User: The target is a DUF3006 domain-containing protein from Clostridiaceae.

Target sequence: MKVLIDRFEGDYAVCERENREIINIEKYKIPKEAKEGDVLIIENDRIIIDKEETEKRKKEIEALTDDIWE

Starting minibinder: SLALRRKVEIAKKRVARVKKLLEGIESPTVLKELLGILRRQVNEKAAVARNNGAPEGEREAYEAAMKVIEEFEAQQ

Model: All structures and binding effects here are model predictions, and none is an experimental measurement.

User: What does L34P do in the binder's second helix?

Model: It is expected to give a weaker binder. L34 rests against target L64, whereas the proline variant cannot be placed reliably on the target. Proline lacks a backbone NH and probably disrupts the helix here. The starting design remains the template.

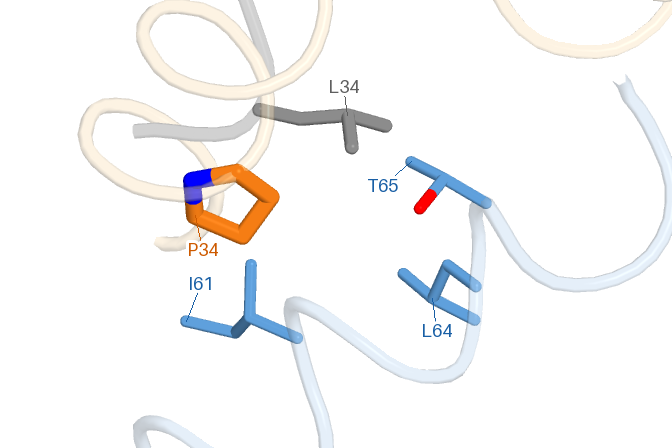
L34P overlaid on the earlier design's pose near target I61, L64 and T65, with the old side chain gray, the new one orange and target residues blue. In every panel, a dashed line is a polar contact in that particular model; a bond that most other predictions lack is treated as absent in the text.

User: And R14Q, in the first helix?

Model: That ranks higher and becomes the template. Like arginine, glutamine touches target I68 and W69 and hydrogen-bonds to the W69 backbone, so the local contacts don't explain the gain. Elsewhere, binder K32 adds a hydrogen bond to the backbone of target D6.

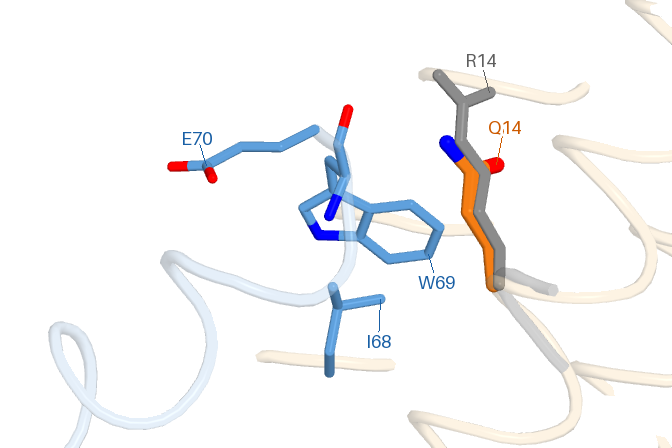
R14Q beside target I68, W69 and E70.

User: What about K13L+Q14E+Q41P?

Model: Together they give a predicted gain and are carried forward. In the first helix, L13 reaches target E70, as does binder I10, whereas K13 had no stable partner. E14 leaves target I68, stays against W69 and shifts its hydrogen bond to the E70 backbone. In the second helix, P41 still touches target W69 but gives up glutamine's hydrogen bonds to T65 and W69. No single change can take the credit.

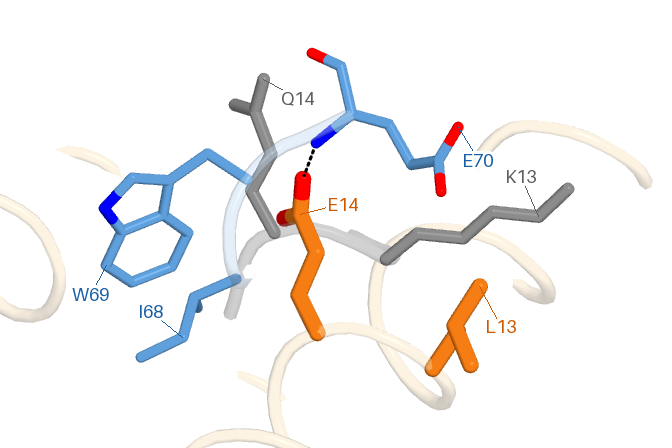
Q14E and K13L beside target I68, W69 and E70.

User: How does V18D fare in the first helix?

Model: It is far less likely to bind, by the model, and is dropped. V18 lies against target I68, and with aspartate no dependable bound arrangement emerges. Burying a charge against that nonpolar side chain is probably costly.

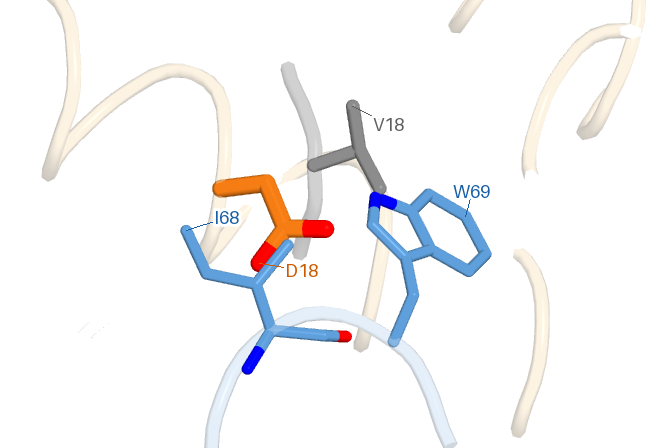
V18D near target I68 and W69.

User: What happens with P41Y?

Model: The design ranks much lower, so proline stays. Tyrosine also meets target W69, but binder L13, K32 and L34 lose their contacts with target E70, D6 and L64, respectively. The larger ring may shift the whole binder on the target.

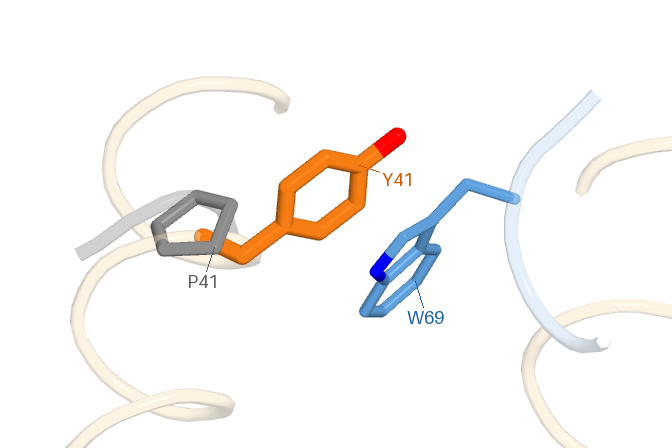
P41Y beside target W69.

User: And K45N, further along that helix?

Model: Predicted binding is about the same, and the template keeps lysine. K45 lies along target W69, while the shorter asparagine only grazes it, suggesting that this contact contributes little.

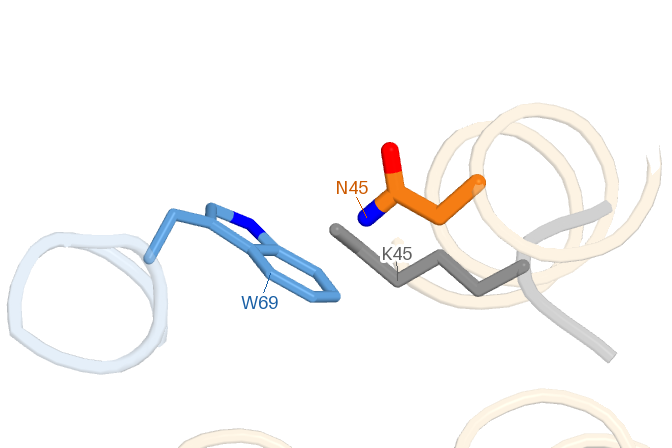
K45N near target W69.

User: What does L34V do?

Model: It is expected to enhance affinity and joins the template. Leucine sits against target I61 and L64, while valine only brushes I61 and T65. Elsewhere, binder E14 reaches target I68, binder I37 moves from target E62 to T65, and binder R17 loses a hydrogen bond to the backbone of target D67. A side chain that branches close to the backbone may let the helices settle differently while preserving the helix, as proline probably cannot.

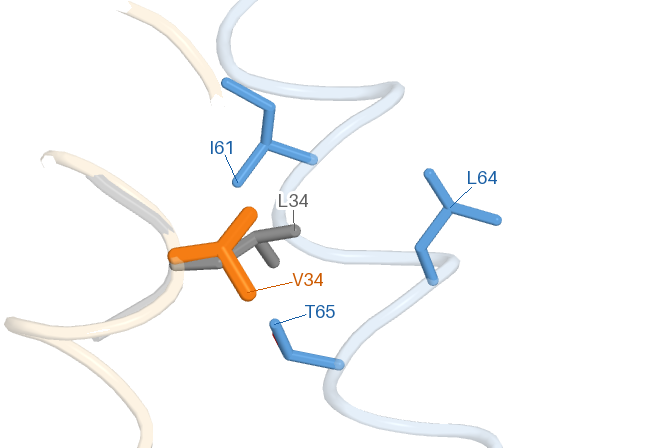
L34V beside target I61, L64 and T65.

User: What about L13N?

Model: The ranking hardly moves, so L13 stays. Leucine leans on target E70 and asparagine scarcely reaches it. That contact seems dispensable on its own.

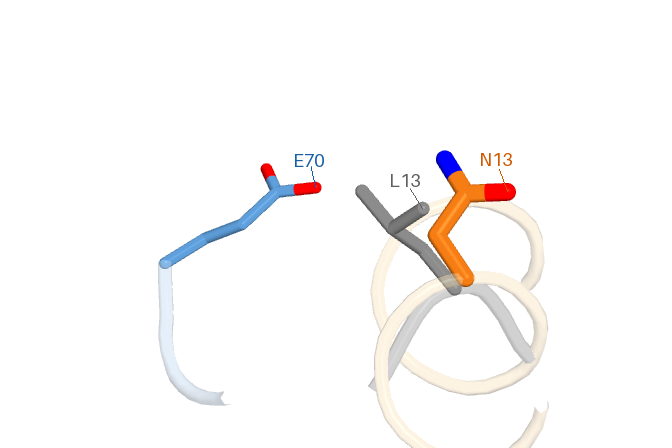
L13N near target E70.

User: And R17Q, one helical turn along?

Model: That is a predicted loss, and arginine is retained. Binder R17 lies against target I68, hydrogen-bonds to its backbone and forms a salt bridge with E70. Glutamine keeps only the side-chain contact with I68, and binder L13 also loses target E70. Arginine's reach and positive charge probably help hold the target's acidic tail.

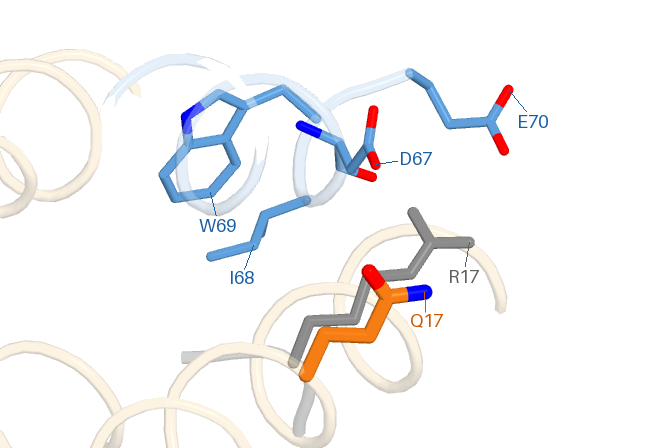
Binder R17Q beside target D67, I68, W69 and E70.

User: How does V18A compare?

Model: It ranks about level with the template, which keeps valine. Alanine still touches target I68. Considered alongside V18D, this suggests that a small nonpolar group is enough here, while a negative charge is poorly tolerated.

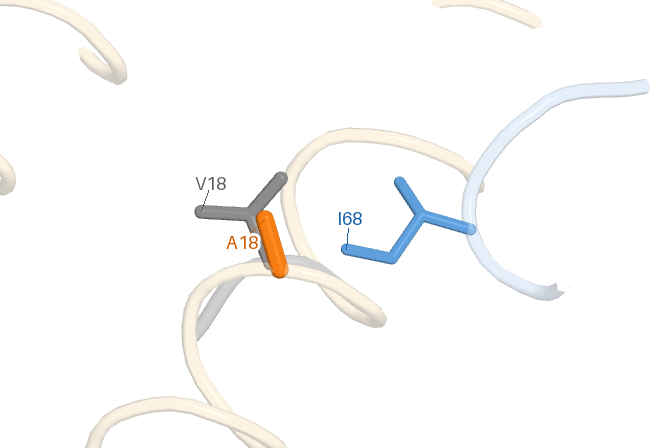
V18A beside target I68.

User: What does V30D do, near the start of the second helix?

Model: It is expected to make a stronger binder and becomes the template. Valine's contact with target I61 gives way to a salt bridge with target R57, which also pairs with binder E33. The added charge complementarity probably outweighs the lost nonpolar contact.

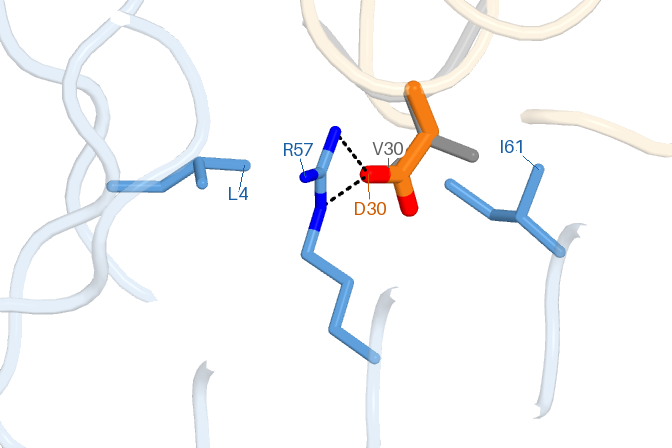
V30D near target L4, R57 and I61.

User: What about I10V+S27F+P28W?

Model: The combination ranks far lower and is discarded. V10 largely withdraws from target E70. In the loop between the first two helices, S27 hydrogen-bonds to target E16 and touches R20, whereas F27 spreads across target L4, E16, R17, E18 and R57. Next door, W28 engages target E16 and R20, where proline only skimmed E16. Binder T29 and K32, however, lose their hydrogen bonds to target D6. The bulky rings may displace this polar network, though the changes cannot be judged separately.

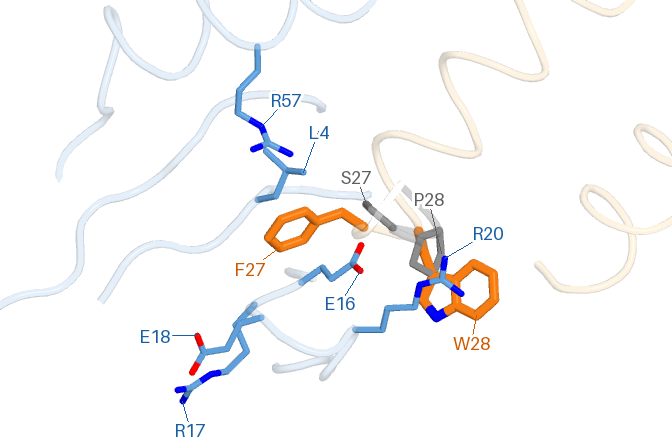
S27F and P28W near target L4, E16, R17, E18, R20 and R57.

User: And S27E alone?

Model: A large predicted loss follows, so serine stays. Its hydrogen bond to target E16 is replaced by a close approach between negative charges, which probably repel. Binder E14 and L21 also lose contact with target I68.

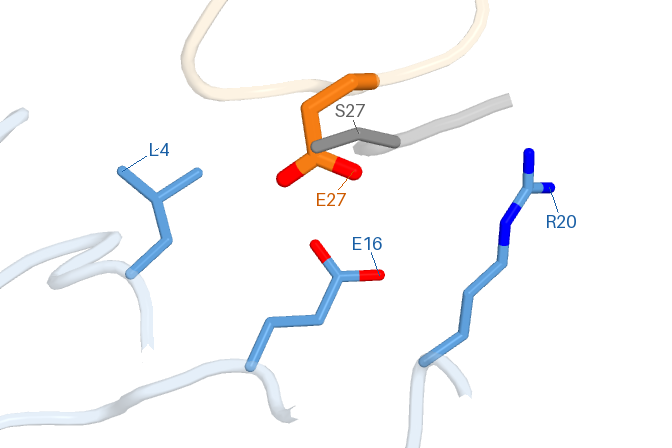
S27E near target L4, E16 and R20.

User: What happens with V34I?

Model: Expected affinity is essentially unchanged, and valine remains. In the current template V34 touches target T65, and isoleucine adds I61 without evident benefit. Both branch close to the backbone, which may be why they do equally well.

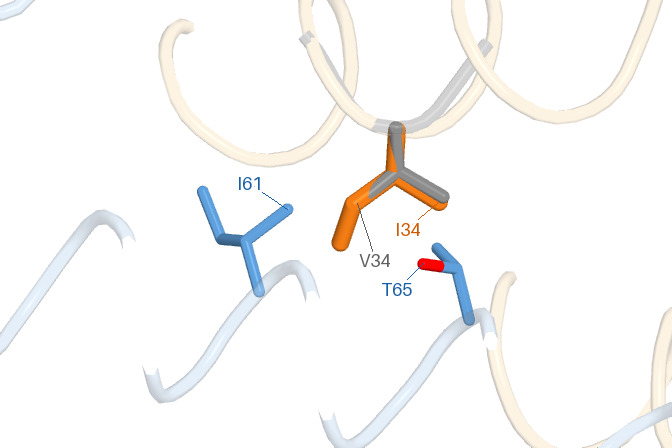
V34I beside target I61 and T65.

User: How about S27D?

Model: It is expected to be a much weaker binder and is set aside. Aspartate forms a salt bridge with target R20, but puts a negative charge beside target E16, where serine made a hydrogen bond. Binder T29 loses its own hydrogen bond to E16 too. As with glutamate, repulsion seems to dominate, even with a favorable charge pair nearby.

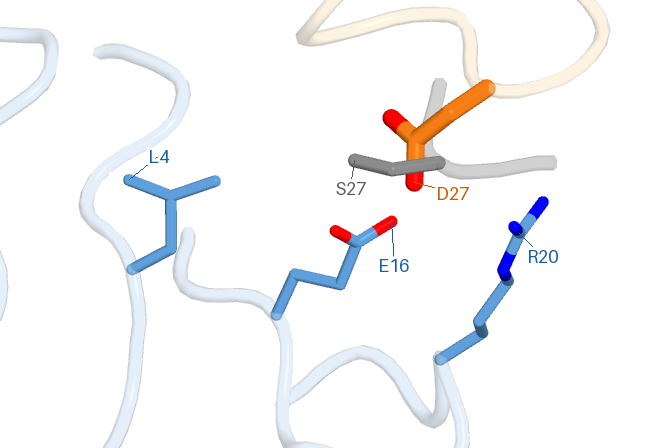
S27D near target L4, E16 and R20.

User: What does E33M do in the second helix?

Model: It is predicted to reduce affinity sharply, so glutamate stays. Methionine preserves the contact with target I61 but cannot form the salt bridge to R57. Binder E14 and L21 lose target I68, and binder V34 loses target T65. The charge pair may help align the wider interface, and D30 apparently cannot do that alone.

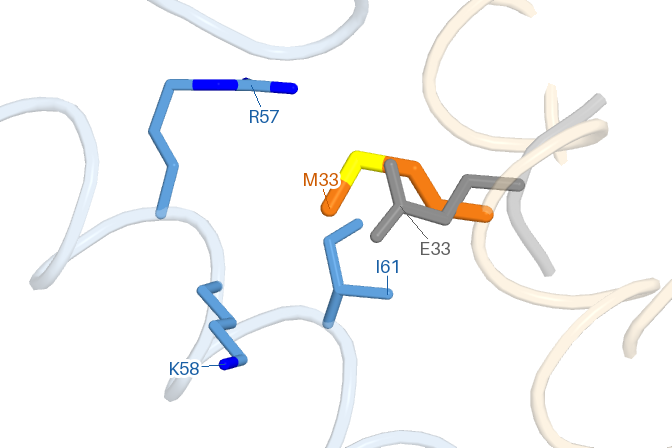
E33M near target R57, K58 and I61.

User: And V18F+S27R+L38W?

Model: By the model, this design is much less likely to bind, and the template stands. F18 extends from target I68 to W69. In the second helix, W38 trades leucine's contact with target I68 for W69 and adds a hydrogen bond to T65. R27 loses serine's bond to target E16 and brings a positive charge close to target R20. Binder R17 also loses its hydrogen bond to the target's I68 backbone and its salt bridge with E70. Crowding and repulsion are both plausible, but their shares are unknown.

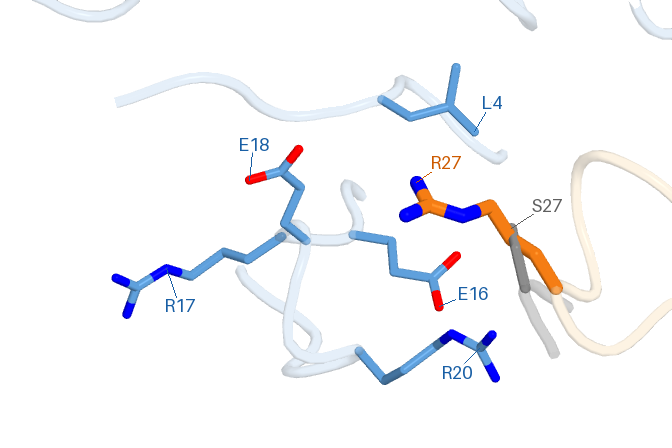
S27R near target L4, E16, R17, E18 and R20.

User: Which design comes out best overall?

Model: The template from the V30D step, which ranks far above the start and has a confidently predicted interface. Relative to the start it carries K13L+R14E+V30D+L34V+Q41P.

Final sequence: SLALRRKVEIAKLEVARVKKLLEGIESPTDLKEVLGILRRPVNEKAAVARNNGAPEGEREAYEAAMKVIEEFEAQQ

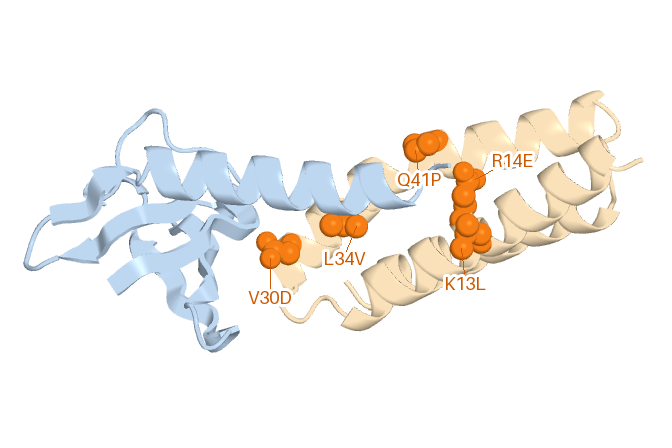
The final complex, with the target pale blue, the binder pale orange and side chains that differ from the start shown as orange spheres.

User: What does this target want from a binder?

Model: The predictions favor a largely nonpolar face with well-placed charges around it. Binder V18, L21, V34, I37 and L38 cover target L64, T65 and I68, while P41 and V42 meet target W69. Position 18 does well with valine or alanine, and position 34 with valine or isoleucine.

For the charged contacts, they favor arginine at binder position 17, holding the target's I68 backbone and E70, and acidic side chains at 30 and 33, facing target R57. At 27, a small neutral serine suits the space beside the oppositely charged target E16 and R20, with binder T29 and K32 bonding to nearby target D6. Positions 13 and 45 accept asparagine with little predicted effect.

The predictions argue against acidic residues at 27, aspartate at 18, proline at 34, tyrosine at 41, and neutralizing 17 or 33. Arginine at 27 and large rings at 18, 27, 28 or 38 also deserve caution, although they appear only in combined changes.